Target, a GNAT family acetyltransferase from Eubacteriales (possibly one domain of it): MVKREDLYGIAYYKKAVYYGSTKPDLRFRIAWNKKDDTLEAAVWKEPYCYDVTPEEEIERKVFSANDEGLCQITDWINEKAN

Starting binder, a nanobody (VHH): QVQLVESGGGSVQPGESLRLSCQASGRPSILYYMAWYRQAPGKQRELVARISSNDVELYGDSAWGRFTISRDNTRNTVYLQMTSLNVEDTAVYYCNGIRYFGDDYYNYEEYWGRGTQVTVSS

Predicted starting complex, target first:
Amino acid sequence: MVKREDLYGIAYYKKAVYYGSTKPDLRFRIAWNKKDDTLEAAVWKEPYCYDVTPEEEIERKVFSANDEGLCQITDWINEKAN
Amino acid sequence: QVQLVESGGGSVQPGESLRLSCQASGRPSILYYMAWYRQAPGKQRELVARISSNDVELYGDSAWGRFTISRDNTRNTVYLQMTSLNVEDTAVYYCNGIRYFGDDYYNYEEYWGRGTQVTVSS
């Protein structure tokens, strides 16, 4: 399971996009949308990277760009990893 | 106290692979995660990859898809498998570890290795 401390703090996500993975086969991307001041989380399954994975296989959800939003992303990632 | 020692750096040609190792000694069990950062000449240090005690991996944009972090707990060693290397990957690669105190991720202690040079040139 992903815990909140397994992710960066909001200041990091406002500076760069980070990719990640959790067992058994879930990949994720968290990116800040500066215009809307939100975080977009994307999840998909192995084996491909974000840019190559077919769009219909990627699930996305928008969260607040703050610590509460990152906690909710953690819960959402764990839901999708099951 | 934790000591981190990198190895495996060297010179390779574009397209080749290289595996870095970071061995932790002293009290490595206190580390919540271990990571690889790199710094190229004239650039700021950037995350390459990290792995937490929960086996959650994070990657910087430049490493995603080409580099893989892994851990061997019996040797207290973390590896960085680098593939499809190009000249932009030339940098000093640093091993990093983080210890958190209690459940407050703002209260932490960092450990750094001395670095290992990776040079990619044709």

Residues are numbered sequentially along each chain, without an antibody numbering scheme. All structures and binding effects here are computed predictions, and none has been measured.

The site combines the target's helical E5 and D6, loop residues such as V2, L7, Y8 and K23, and strands bearing Y18 to S21 and F28. The binder's Y32, R50, S52 and N54 hydrogen-bond to target D6, while its V56 and L58 meet hydrophobic side chains. Binder E57 and Y59 pair backbone to backbone with target S21 and Y19, and framework residues L47 and W64 rest against target aromatics.

Each step makes replacements in the parent sequence, the best binder so far, and is compared with it.

## Step 1

Problem: How does Y32T/R50K/N54S/L58E, in CDR1 and CDR2, affect the design?

Solution: It comes out far behind in the prediction and is discarded. The variant has no reliable placement, so explanations rest on the parent's contacts. Binder Y32, R50 and N54 all hydrogen-bond to target D6, which shorter side chains may not reach. L58E also puts a charge where leucine meets target L7, Y8 and F28.

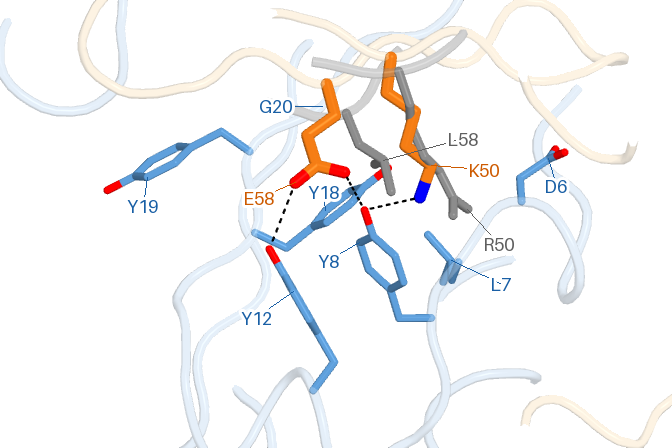
L58E and R50K near target D6, L7, Y8 and Y18, with old side chains gray, new ones orange and target residues blue. Dashes in these pictures mark polar contacts in a single prediction; some don't hold up in repeat predictions, and the text doesn't count them.

## Step 2

Problem: What follows from Y32R/R50Q/L58Q/Y105F, spread over all three CDRs?

Solution: The modelled interface deteriorates sharply, and the parent stays. No dependable pose emerges. Phenylalanine cannot keep the hydrogen bond from binder Y105 to target D67, and glutamine at 58 is polar for a hydrophobic patch. Two partners of target D6 also change, so the cause is uncertain.

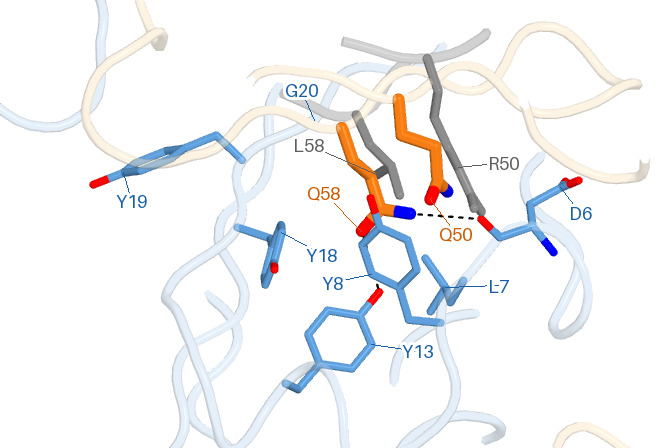
L58Q and R50Q beside target D6, L7, Y8 and Y18.

## Step 3

Problem: Does R50S/S52N/E57M/Y105R, in CDR2 and CDR3, help or hurt?

Solution: The set is predicted to be very damaging and is dropped. Its position on the target is unresolved. Methionine could keep the backbone pairing of binder E57 with target S21, but hardly the additional hydrogen bond. The replacements at 50 and 52 may also disturb the bonding around target D6.

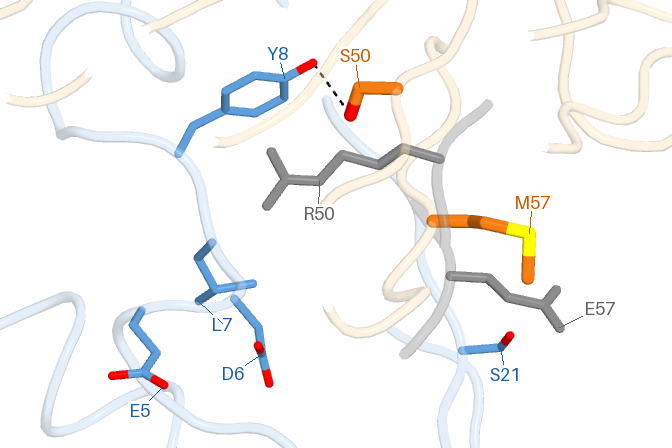
E57M and R50S with target D6, Y8 and S21.

## Step 4

Problem: How does P28D/I30N/Y100F/D104N, in CDR1 and CDR3, compare with the parent?

Solution: It is less likely to bind, by the model, and is not kept. Of these residues only Y100 reaches the target, grazing E5, and none of the new ones makes lasting contact. Elsewhere, binder Y33 gains hydrogen bonds to target E5 and D6, but binder Y32 stops resting against both and S52 loses its bond to D6. Removing proline and isoleucine may reshape CDR1 indirectly.

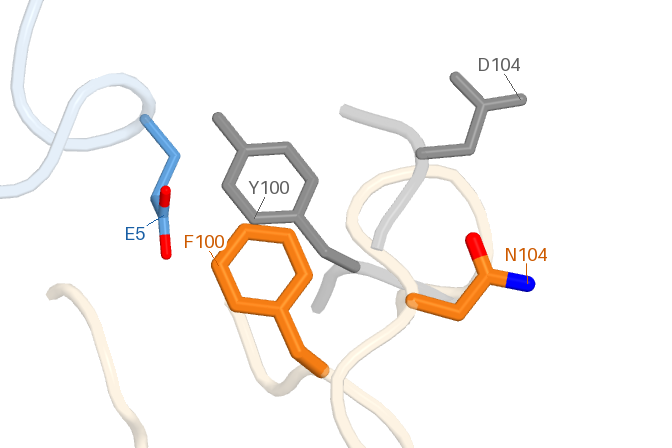
Y100F and D104N near target E5.

## Step 5

Problem: What is the effect of Y33H/Y100F/Y105T/Y106N, again in CDR1 and CDR3?

Solution: The modelled interface improves, and this becomes the parent sequence. Binder H33 hydrogen-bonds to the backbone of target E5, where Y33 had no stable contact; the smaller polar ring may fit better. Binder T105 gives up the bond to target D67 and lies against E5, while F100 only grazes E5 and N106 stays clear. Binder N54 trades its packing against target D6 for a bond to the M1 backbone. No single replacement can be credited.

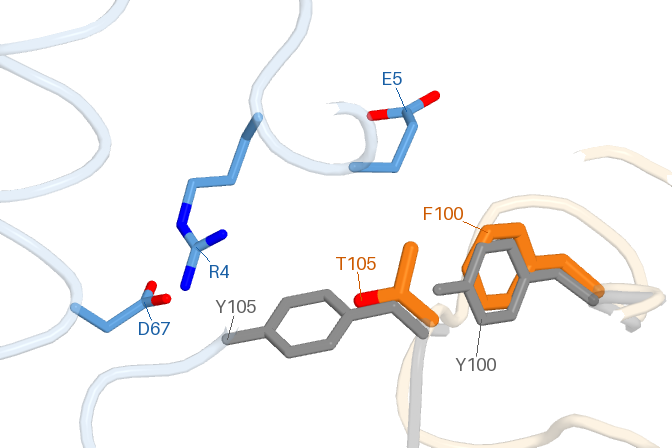
Y105T and Y100F with target R4, E5 and D67.

## Step 6

Problem: How do the conservative replacements Y32H/L58I, in CDR1 and CDR2, fare?

Solution: They come out far behind in the prediction and are set aside. Binder H32 keeps the hydrogen bond to target D6 but no longer lies against it. Binder I58 retains target Y8 and F28, exchanging L7 for Y18, and binder N54 loses its bond to target M1. These modest shifts do not readily explain so large a drop.

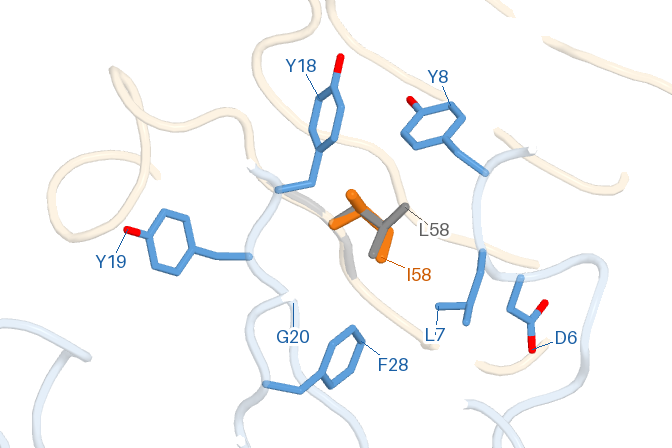
L58I among target L7, Y8, Y18 and F28.

## Step 7

Problem: What happens with S52Y/Y59N, both in CDR2?

Solution: Binding is much less likely, by the model, so the parent stands. The variant cannot be placed with confidence. A tyrosine ring may crowd the spot where the small binder S52 bonds to target D6. Binder Y59 pairs with target Y19 through its backbone, so any harm from asparagine would probably be indirect.

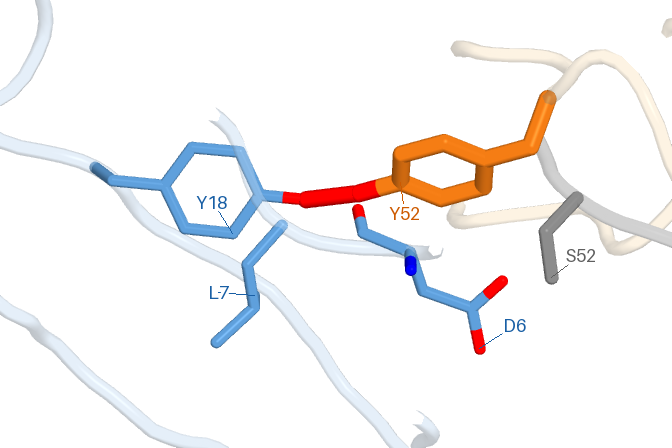
S52Y beside target D6, L7 and Y18.

## Step 8

Problem: Where does R50E/N54Y/L58V/T105A, in CDR2 and CDR3, leave the design?

Solution: It falls far behind in the prediction and is discarded. No clear binding mode is found. Glutamate at 50 brings negative charge near the acidic target D6, and tyrosine may be too bulky to copy binder N54's bonds to target M1 and D6. Valine and alanine offer less surface to the target's hydrophobic patch and E5, respectively.

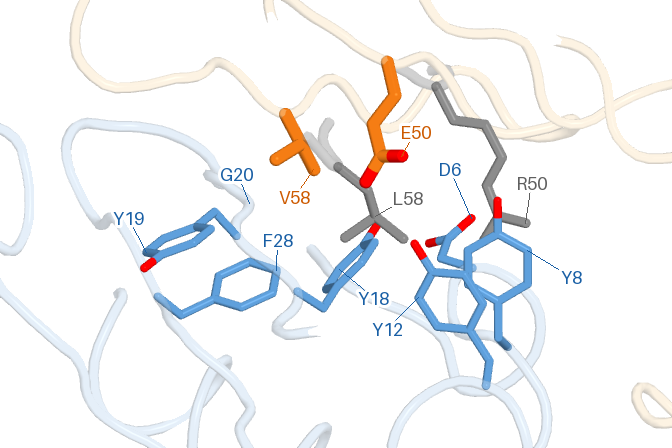
L58V and R50E near target D6, Y8, Y18 and F28.

## Step 9

Problem: What does the model make of R50M/S52R/N54S/V56A, all in CDR2?

Solution: The combination is predicted to be severely damaging and is not kept. Its pose is uncertain, and every replaced residue had contacted target D6. Arginine at 52 complements that charge but may be too long for serine's space, while alanine at 56 would cover less of target V2.

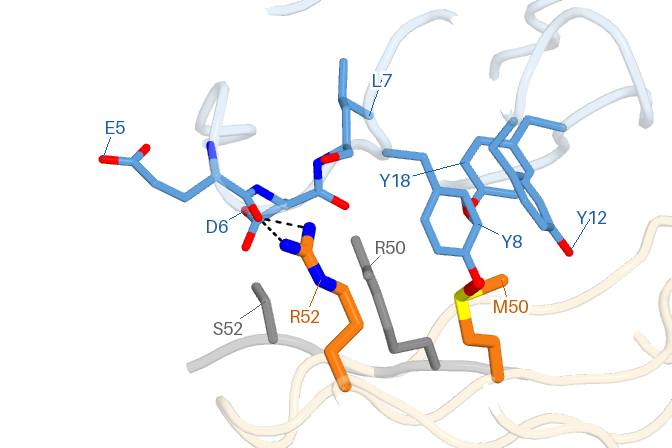
R50M and S52R around target E5, D6 and Y8.

## Step 10

Problem: Is R50Y/N54D/D55K/E57Y, also within CDR2, a gain or a loss?

Solution: The modelled interface deteriorates greatly, leaving the parent in place. With no trustworthy pose, charge offers a plausible reason: D55K turns a salt bridge with target K23 into a like-charge pairing, and N54D sets an acid beside target D6. The tyrosines also change side chains that contacted target Y8 and S21.

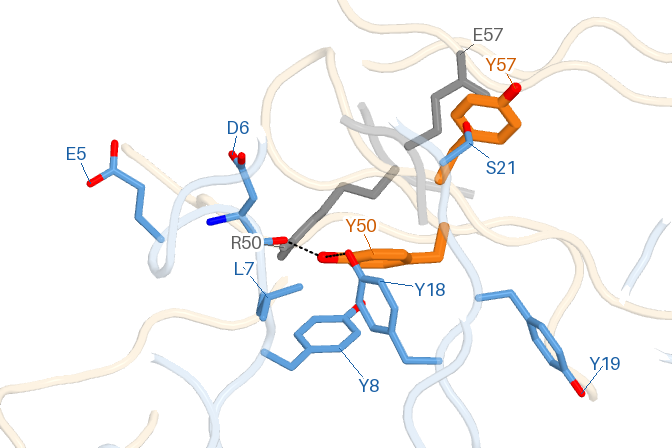
R50Y and E57Y with target D6, Y8 and S21.

## Step 11

Problem: How does the CDR2 pair S52N/V56T perform?

Solution: It is far less likely to bind, by the model, and is dropped. The variant finds no convincing position. Threonine resembles valine in shape but brings a hydroxyl toward the hydrophobic target V2. Asparagine can still hydrogen-bond, yet may not match binder S52's geometry at target D6.

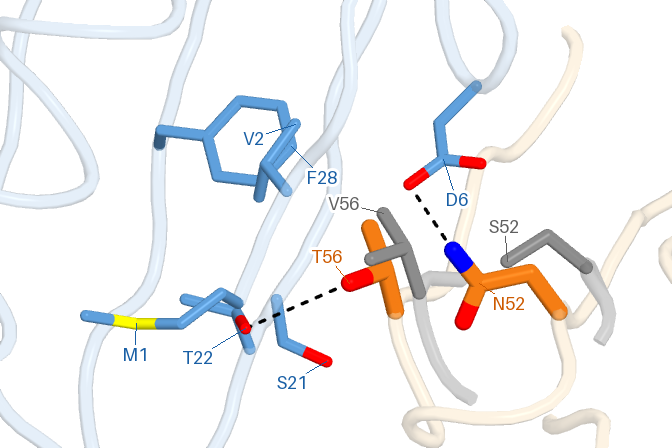
V56T and S52N near target V2, D6 and F28.

## Step 12

Problem: What results from Y32H/S52A/D55W/E57D, in CDR1 and CDR2?

Solution: The prediction puts it far behind, and the parent is retained. The complex is not reliably modelled. Alanine lacks the hydroxyl that binder S52 offers target D6, and tryptophan cannot form a salt bridge with target K23. Aspartate at 57 keeps the charge but may fall short of target S21.

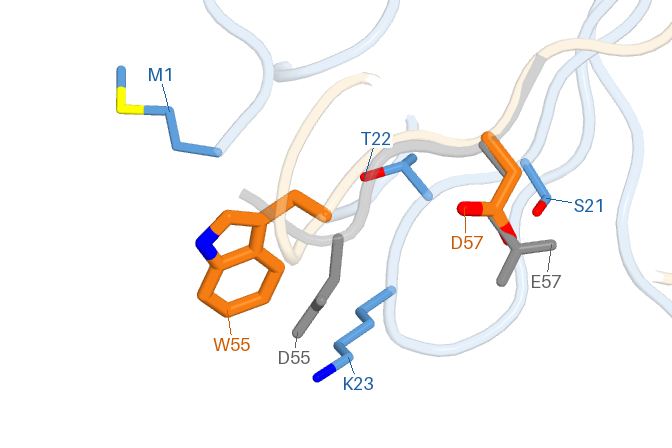
E57D and D55W beside target S21, T22 and K23.

## Step 13

Problem: What does V56K/L58F do in CDR2?

Solution: The pair is predicted to be highly damaging and is set aside. No firm pose supports an explanation. Lysine brings charge to binder V56's contact with target V2, and phenylalanine, though hydrophobic, may not fit leucine's space by target Y8 and F28.

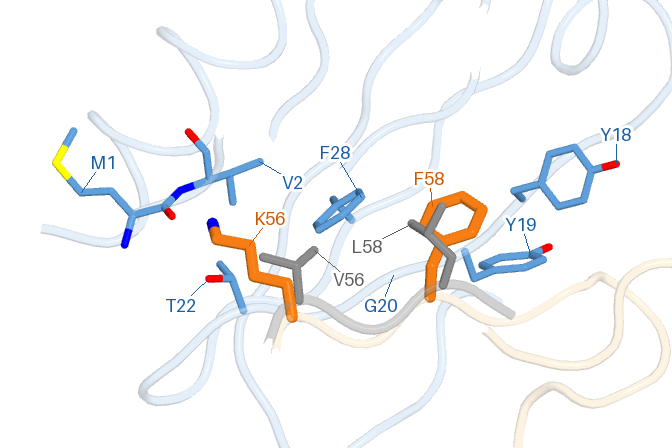
L58F and V56K, with the variant laid onto the parent's pose, near target V2, Y18 and F28.

## Step 14

Problem: How does R50N/S53K, at other CDR2 positions, compare?

Solution: It comes out ahead in the prediction and becomes the parent sequence. Binder R50 bonded to the backbone of target D6; N50 instead bonds to target Y8 while still lying against it. Binder Y37 switches its hydrogen bond from target Y8 to Y12, which L47 now also touches. Binder S52 settles against target D6, and N54 lets go of M1. A compact amide may allow this closer fit, though K53, which makes no lasting contact, could contribute indirectly.

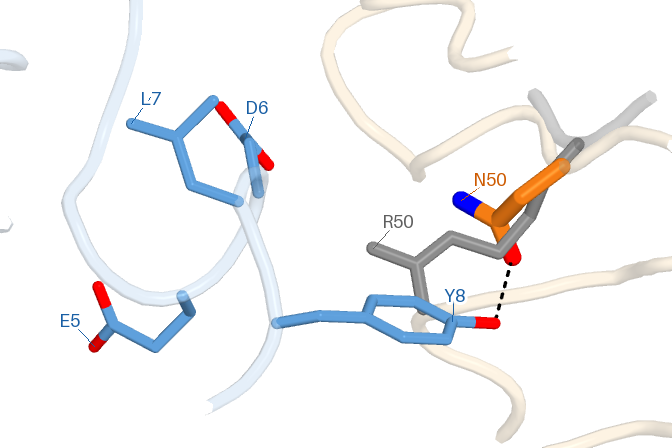
R50N with target D6, L7 and Y8.

## Step 15

Problem: What is the outcome of H33L/N50R/F100Y/T105Y, which restores three starting residues?

Solution: The modelled interface deteriorates steeply, and the variant is discarded. Binder H33 bonded to the target's E5 backbone and rested against D6 and Y8, whereas L33 merely brushes E5. Binder R50 trades the bond to target Y8 for the D6 backbone, and binder D61 loses a backbone pairing with target V17. These losses apparently outweigh new contacts from binder Y100 to the target's E5 backbone and from Y105 to R4.

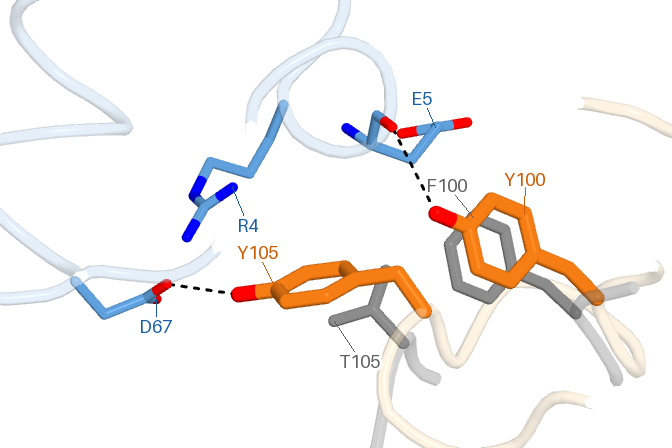
T105Y and F100Y near target R4, E5 and D67.

## Step 16

Problem: How does H33N/A35M/L58A/Y59F, in CDR1 and CDR2, turn out?

Solution: By the model it is much less likely to bind, so the parent remains. Its placement is unreliable. Alanine at 58 probably leaves a gap by target Y8 and F28, asparagine lacks binder H33's ring, and methionine may crowd target Y8, which binder A35 just grazes. Y59F need not break a backbone pairing.

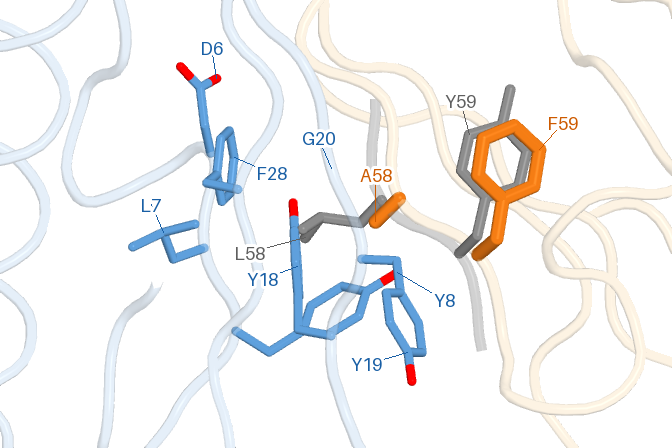
L58A and Y59F beside target Y8, Y18, Y19 and F28.

## Step 17

Problem: What comes of V56L/G102D/T105K/N106Y, in CDR2 and CDR3?

Solution: The set is predicted to be advantageous and is carried forward. Binder L56 keeps valine's contacts with target V2, D6 and F28 and also reaches L7. Binder K105 stays against target E5, adds R4 and forms a salt bridge with D67. Binder Y106 only skims target D67, D102 makes no lasting contact, and W64 shifts from target C49 to G20. Fuller hydrophobic packing and the charge pair are plausible causes, though neither is tested alone.

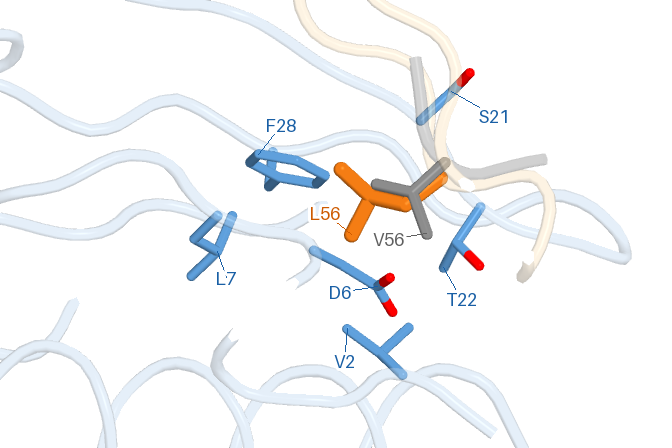
V56L among target V2, D6, L7 and F28.

## The resulting design

The best design combines steps 5, 14 and 17. It comes out far ahead of the start in the prediction, with a confidently modelled interface.

Final sequence: QVQLVESGGGSVQPGESLRLSCQASGRPSILYHMAWYRQAPGKQRELVANISKNDLELYGDSAWGRFTISRDNTRNTVYLQMTSLNVEDTAVYYCNGIRFFDDDKYNYEEYWGRGTQVTVSS

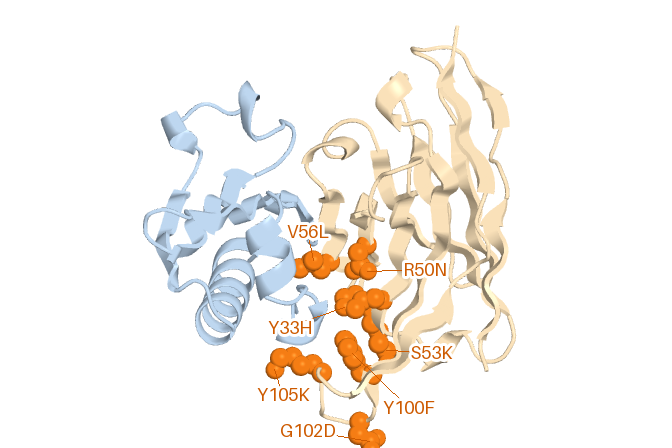
The whole final complex, with the target pale blue, the binder pale orange and side chains that differ from the start as orange spheres.

## What this target wants

The predictions favor hydrogen-bonding side chains around target E5, D6 and Y8: binder Y32, H33, a small S52 and compact amides at 50 and 54. They also favor aliphatic residues at binder 56 and 58, ending with leucine at both, against the patch formed by target V2, L7, Y8, Y18 and F28.

Binder E57, Y59 and D61 hold target S21, Y19 and V17 through backbone bonds, while framework Y37, L47 and W64 engage the target's tyrosines. Complementary charges complete the modelled interface, with binder D55 facing target K23 and binder K105 facing target D67.

The predictions discourage polar or charged residues at binder 56 and 58, acids beside target D6, and loss of the acid at 55. Every variant that replaces Y32, S52, N54 or L58 falls far behind, even with similar chemistry. Because replacements always come in groups, these preferences remain inferences about individual positions.